# Mutating a nanobody against a YCII-related domain protein

The starting design was a 126-residue nanobody (VHH), modelled on a largely helical patch of a YCII-related domain-containing protein from an Actinomycetes bacterium. All structures and mutation effects described here were computed, and none was measured experimentally.

Target sequence: MRDAKTVALVLRGHAWRDELTMREQAEIGGHLGLMVRLSREGVIEAAGPFSLPDERLEGDALGFILFADADLETATQALEDDPARAAGTVAYKVLPWYR

Starting nanobody: QVQLVESGGGLVQAGDSLRLSCAASGRTDTIAAMAWFRQAPGKEREFVAAIRWISGTTYYADSVRGRFTISKDNAKNTVNLRMNSLKSEDTAIYYCAALTYRRLRYYLPEEGYAYWGQGTQVTVSS

Computed backbone of the complex, before any changes:
Amino acid sequence: MRDAKTVALVLRGHAWRDELTMREQAEIGGHLGLMVRLSREGVIEAAGPFSLPDERLEGDALGFILFADADLETATQALEDDPARAAGTVAYKVLPWYR
Amino acid sequence: QVQLVESGGGLVQAGDSLRLSCAASGRTDTIAAMAWFRQAPGKEREFVAAIRWISGTTYYADSVRGRFTISKDNAKNTVNLRMNSLKSEDTAIYYCAALTYRRLRYYLPEEGYAYWGQGTQVTVSS
């Protein structure tokens, strides 16, 4: 029996601009602010991008979030407040992860 | 360290409207949601309404849906409850409460709310 952790893939959203680097995308600062806040509150264990800030995205996935103890629904609720999600810059896929 | 102070309670007649306010101070950046609960004499405290602090998504108990409206003003760190078509059964002490990101769960469970105000009395005479 393996315990599941909750994870989220951070994906390009419908408003992602392929000609811009990761750092240049709309509301990416607000996205990072949410990651810091959720980390400080112990909601997420780790988060990180798959590309450096001055690189352009290759493919659809921007990064990965590992939640400390949230179930899928609670993780989804926490990510509701991401301004980059509201702007369409990013989208989320929240998944169980069996270690 | 979040402090909550309610205001706006009072005595009104059935059918009247009333507006409650709750001011938040301290570490308000930790707030994920704000809510109102109420407790009538001799009864358990019950959920009334909640609002997600950033998104504005609202939730209502069935007993108040359509009559009460929860709203927020993030610039003033306040949450409000407009209560229309008041009934005698709405008589209670109304409490403002805050849910932090650390305690965020599957909505609405009272035990998730970490900070509470002192309460404000609403009395509806028939």

Residues are numbered sequentially along each chain, without an antibody numbering scheme.

The nanobody's CDR2 faced the acidic target residues Glu80 and Asp81. Its Arg52 formed salt bridges with both and hydrogen-bonded to the backbone of target Gln77. From the same loop, Ile54 rested against Asp81, while Ser55 lay against Glu80 and Thr57 hydrogen-bonded to it.

In CDR3, Tyr101 sat among target Arg37, Leu38, Glu41 and Asp81, with a hydrogen bond to the last, and binder Leu104 covered target Gln77 and Ala78. Binder Arg102 and the CDR1 residue Thr30 both leaned on target Glu41. This design served as the first lead.

## 1. R52Q/Y59R

The double mutation R52Q/Y59R was predicted to be severely damaging. Binder Arg52 had paired with target Glu80 and Asp81, whereas Tyr59, also in CDR2, had made no consistent contact. The new design could not be placed reliably on the target. Glutamine can donate hydrogen bonds but is shorter than arginine and uncharged, so losing the salt bridges was a plausible cause, although the effect of Y59R could not be separated out.

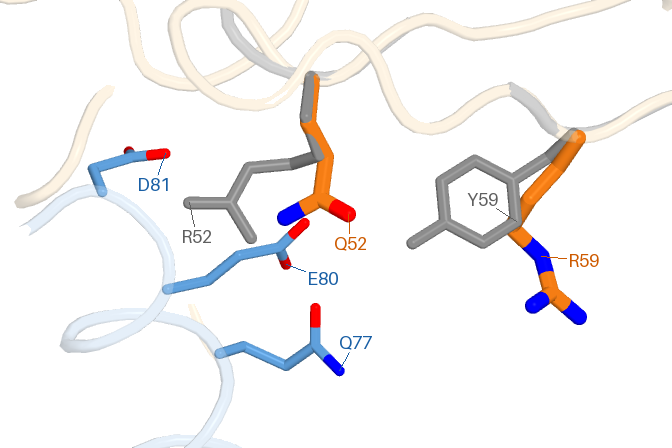
R52Q/Y59R laid onto the earlier pose near target Gln77, Glu80 and Asp81, with old side chains in gray, new ones in orange and target residues in blue. The close-ups each come from a single predicted structure, whose polar contacts are dashed; the text follows the consensus of the predictions, so the two can differ.

## 2. L104M

In CDR3, L104M was predicted to be tolerated, with no appreciable change from the current lead. Methionine lay against target Gln77 and Ala78 just as leucine had. The two side chains are nonpolar and similar in volume, which probably let either cover this stretch of helix. The mutation was not kept.

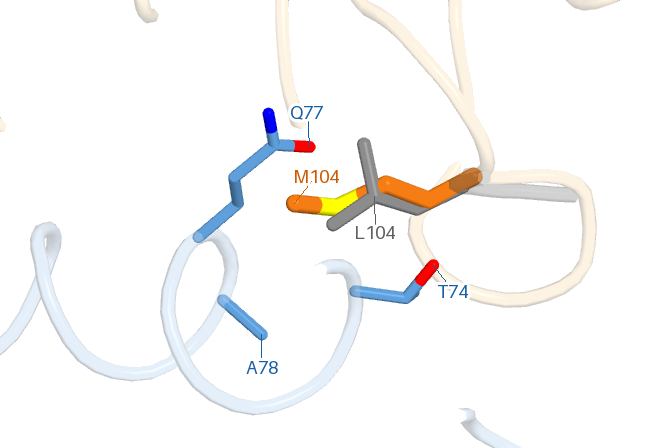
L104M beside target Thr74, Gln77 and Ala78.

## 3. T57S/Y101K

The prediction for T57S/Y101K was strongly damaging. In the current lead, binder Thr57 hydrogen-bonded to target Glu80, and binder Tyr101 spanned target Arg37, Leu38, Glu41 and Asp81. With both replaced, no dependable binding arrangement emerged. Serine retains threonine's hydroxyl, while lysine substitutes a flexible, charged chain for a broad ring. Y101K was therefore the likelier cause on chemical grounds, but this design did not isolate it.

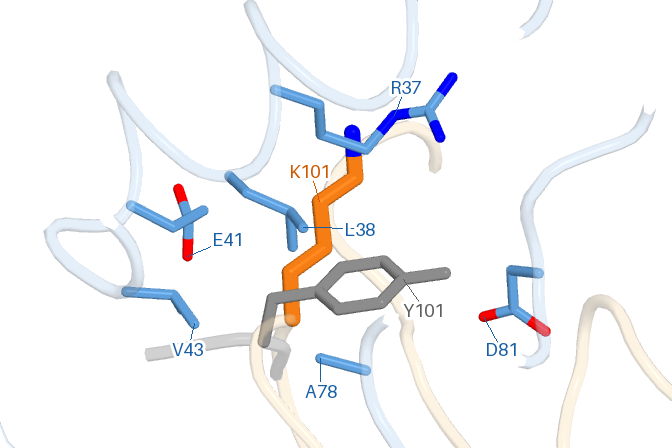
Y101K overlaid on the earlier pose among target Arg37, Leu38, Glu41 and Asp81.

## 4. T30K/L104Q

Together, T30K/L104Q were predicted to be highly damaging. Binder Thr30 had touched target Glu41, and binder Leu104 had covered target Gln77 and Ala78, but the mutant's position on the target was uncertain. Lysine near a glutamate might look attractive, yet it also needs more room than threonine. That extra length, the polarity of glutamine at a nonpolar contact, or both could have been responsible.

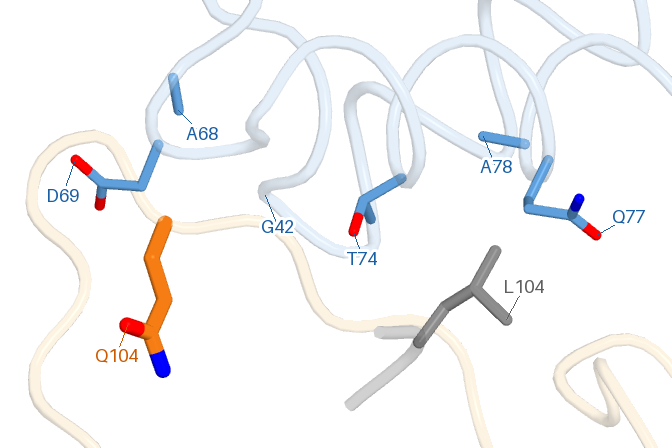
L104Q superimposed on the earlier pose near target Thr74, Gln77 and Ala78.

## 5. Y101K/R105T

The CDR3 pair Y101K/R105T came out as severely damaging in the prediction. It removed the binder's Tyr101 ring and its hydrogen bond to target Asp81, along with binder Arg105, which only grazed target Thr74. No trustworthy pose remained. Both designs containing Lys101 had now fared badly with different partners, which pointed toward the tyrosine without proving the case.

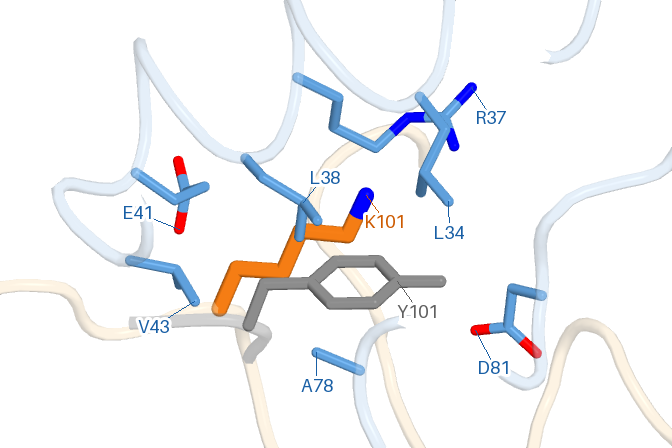
Y101K placed on the earlier pose, with target Leu34, Arg37, Leu38, Glu41 and Asp81.

## 6. R105K

R105K was predicted to be tolerated, leaving the design about level with the current lead. Like the arginine before it, lysine made only glancing contact with target Thr74. The swap preserved the positive charge at a lightly engaged position, which probably explained the lack of effect. Arg105 stayed.

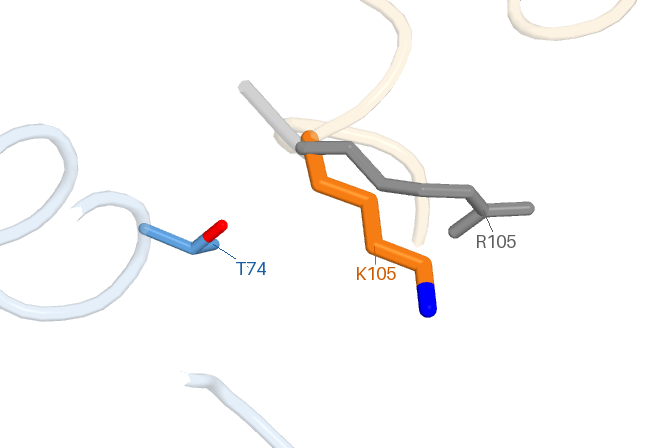
R105K next to target Thr74.

## 7. R52S/L104I

A strongly damaging effect was predicted for R52S/L104I. The model gave no reliable placement, so the new contacts were unknown. Serine is too short to mimic binder Arg52 and cannot form its salt bridges to target Glu80 and Asp81. Isoleucine's branching may also have suited target Gln77 and Ala78 less well than leucine's. This second setback without Arg52 suggested that the arginine mattered, though neither design changed it alone.

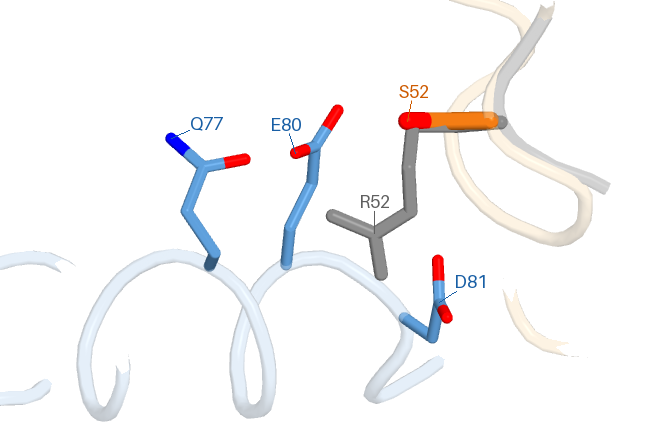
R52S laid onto the earlier pose opposite target Gln77, Glu80 and Asp81.

## 8. Y106H

On its own, Y106H was predicted to be damaging. Binder Tyr106, in CDR3, had no persistent contact with the target, yet the histidine design lacked a well-defined pose. The contacts did not explain this result, and the starting design remained the current lead.

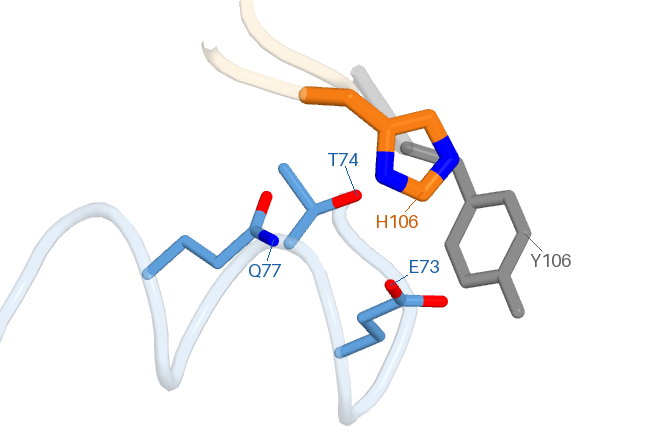
Y106H with target Glu73, Thr74 and Gln77.

## 9. S55L

The CDR2 mutation S55L was predicted to be advantageous. Serine had rested on target Glu80, whereas leucine lay against Asp81 and Pro83, where the target helix gives way to a loop. Binder Ile54 also gained contact with Pro83, and binder Tyr101 reached target Leu34.

Proline's ring offers a nonpolar surface beside these acidic residues. Leucine probably covered it in a way that a small, polar serine could not, and may have helped seat its neighbours. This design became the current lead.

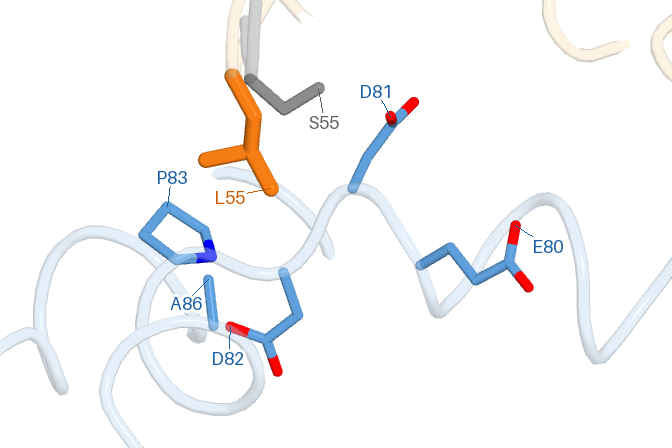
S55L near target Glu80, Asp81 and Pro83, with the old binder laid onto the new pose.

## 10. I31D

Added to the S55L lead, I31D was predicted to be damaging. Both isoleucine and aspartate at this CDR1 position merely brushed target Arg37, so the new negative charge produced no salt bridge. Meanwhile, binder Thr30 lost its contact with target Glu41. The aspartate may have shifted the loop or been disfavored near that glutamate, and it was dropped.

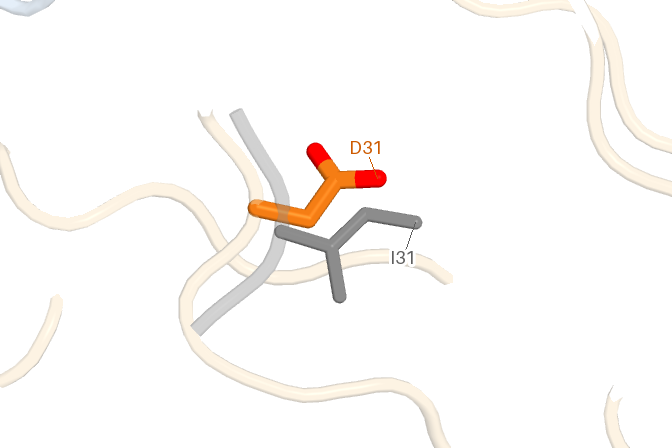
I31D, with no target residue close enough to be drawn.

## 11. T30S

T30S, also in CDR1, was predicted to be advantageous. Serine kept threonine's contact with target Glu41 while shedding a methyl group. A backbone hydrogen bond between binder Arg102 and Glu41, present in the S55L lead, disappeared, so the contacts offered no clear reason for the gain. The current lead now carried T30S/S55L.

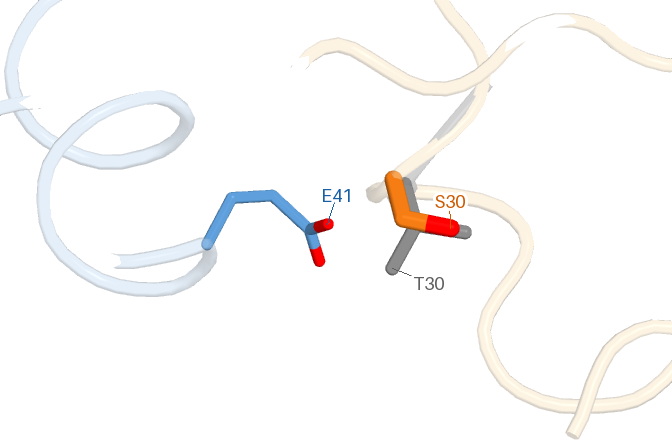
T30S beside target Glu41.

## 12. Y101R

The single mutation Y101R was predicted to be severely damaging. In the current lead, binder Tyr101 nestled among target Leu34, Leu38, Glu41, Ala78 and Asp81 and hydrogen-bonded to Asp81. With arginine there, the nanobody had no credible pose.

This design isolated position 101 and agreed with the earlier lysine designs. Despite the acidic residues nearby, the leucines and alanine make much of this site nonpolar. It probably suited an aromatic ring with a polar tip far better than a charged chain.

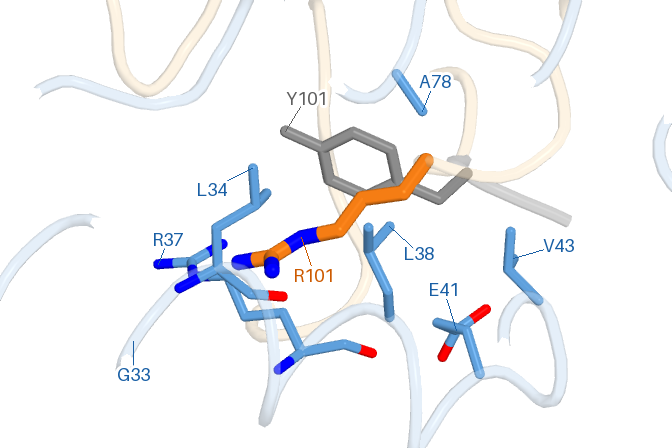
Y101R overlaid on the earlier pose among target Leu34, Arg37, Leu38, Glu41 and Ala78.

## 13. L104M/Y107R

The combination L104M/Y107R was predicted to be strongly advantageous. Binder Met104 preserved leucine's contacts with target Gln77 and Ala78. Binder Tyr107 had made no lasting contact, but Arg107 engaged Gln77 through a backbone hydrogen bond. Further backbone hydrogen bonds linked binder Tyr106 to target Thr74 and, once again, binder Arg102 to target Glu41.

Because these gains involved the backbone, CDR3 had probably settled more closely along the target; the new arginine showed no salt bridge. The neutral result for L104M in design 2 hinted that Y107R mattered more, but the background had changed and the two may have cooperated. Both joined the current lead.

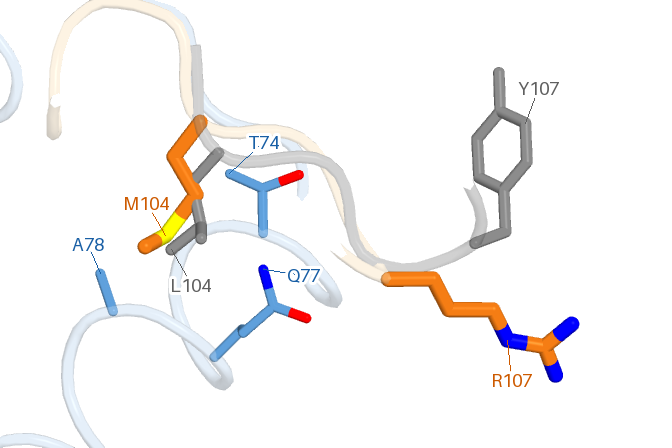
L104M/Y107R alongside target Thr74, Gln77 and Ala78.

## 14. I54S/Y106H

I54S/Y106H was predicted to be tolerated, making no real difference. Binder Ile54 had touched target Arg37, Asp81 and Pro83. Serine kept only Asp81 but added a hydrogen bond to its backbone, and binder Asp29 picked up contact with Arg37, so the gains may have offset the losses.

Binder His106 retained tyrosine's contact with target Glu73 and the backbone hydrogen bond to Thr74. Since Y106H had been damaging in design 8, its effect seemed to depend on the surrounding sequence. Neither mutation was carried forward.

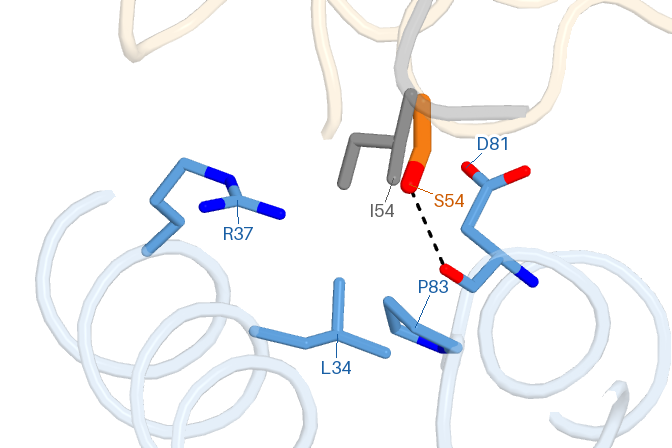
I54S with target Leu34, Arg37, Asp81 and Pro83.

## 15. L55Q

For L55Q, the predicted effect was highly damaging. Binder Leu55 had lain against target Asp81 and Pro83, but glutamine scarcely reached Glu80 and Asp81. The loss spread: binder Ile54 parted from target Arg37 and Pro83, and binder Tyr101 from target Leu34. Glutamine is roughly as large as leucine, which suggested that this position needed nonpolar character as well as bulk.

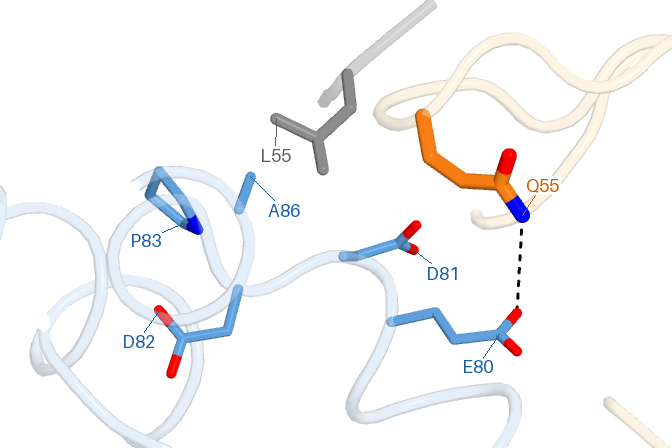
L55Q near target Glu80, Asp81, Asp82, Pro83 and Ala86.

## 16. L55S

Restoring the original serine with L55S was predicted to be damaging. Ser55 gave up target Pro83 and only skimmed Glu80 and Asp81. Binder Ile54 also lost Pro83, and binder Tyr101 lost target Ala78. A new hydrogen bond from binder Arg102 to the backbone of target Arg40 apparently did not compensate. The reversal supported the interpretation of design 9, and Leu55 was retained.

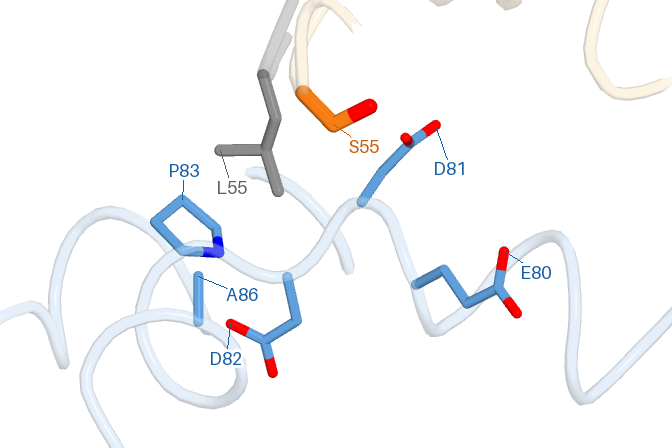
L55S beside target Glu80, Asp81, Asp82, Pro83 and Ala86.

## The resulting design and the target's preferences

The best overall was design 13, which carried T30S/S55L/L104M/Y107R. It was predicted to be far better than the start, with a confidently modelled interface.

Final nanobody: QVQLVESGGGLVQAGDSLRLSCAASGRTDSIAAMAWFRQAPGKEREFVAAIRWILGTTYYADSVRGRFTISKDNAKNTVNLRMNSLKSEDTAIYYCAALTYRRMRYRLPEEGYAYWGQGTQVTVSS

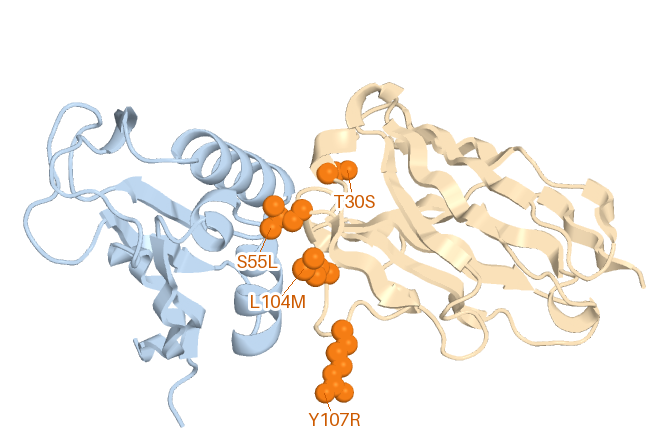
The whole final complex, with the target in pale blue, the binder in pale orange and the T30S/S55L/L104M/Y107R side chains as orange spheres.

The predictions favored an interface built around binder Tyr101, packed against target Leu34, Leu38 and Ala78 and hydrogen-bonded to Asp81. In CDR2, they favored a nonpolar leucine at position 55 against target Pro83. Positively charged Arg52 opposite target Asp81 also appeared important, although that evidence came only from double mutations.

Around this core, the preferred binder had leucine or methionine at position 104 and a CDR3 held by backbone hydrogen bonds to target Thr74 and Gln77, as seen with Met104 and Arg107 together. In CDR1, the smaller serine was preferred to threonine at position 30. Binder Arg27 and Asp29 formed salt bridges with target Glu41 and Arg40, respectively, though Arg27 also sat near the like-charged Arg40 and neither binder residue was varied.

The predictions argued against a positive side chain at binder position 101, polar residues at 55 and aspartate at 31, and called for caution with histidine at 106. Although this target site is rich in acidic residues, they favored a binder that also kept its nonpolar patches covered.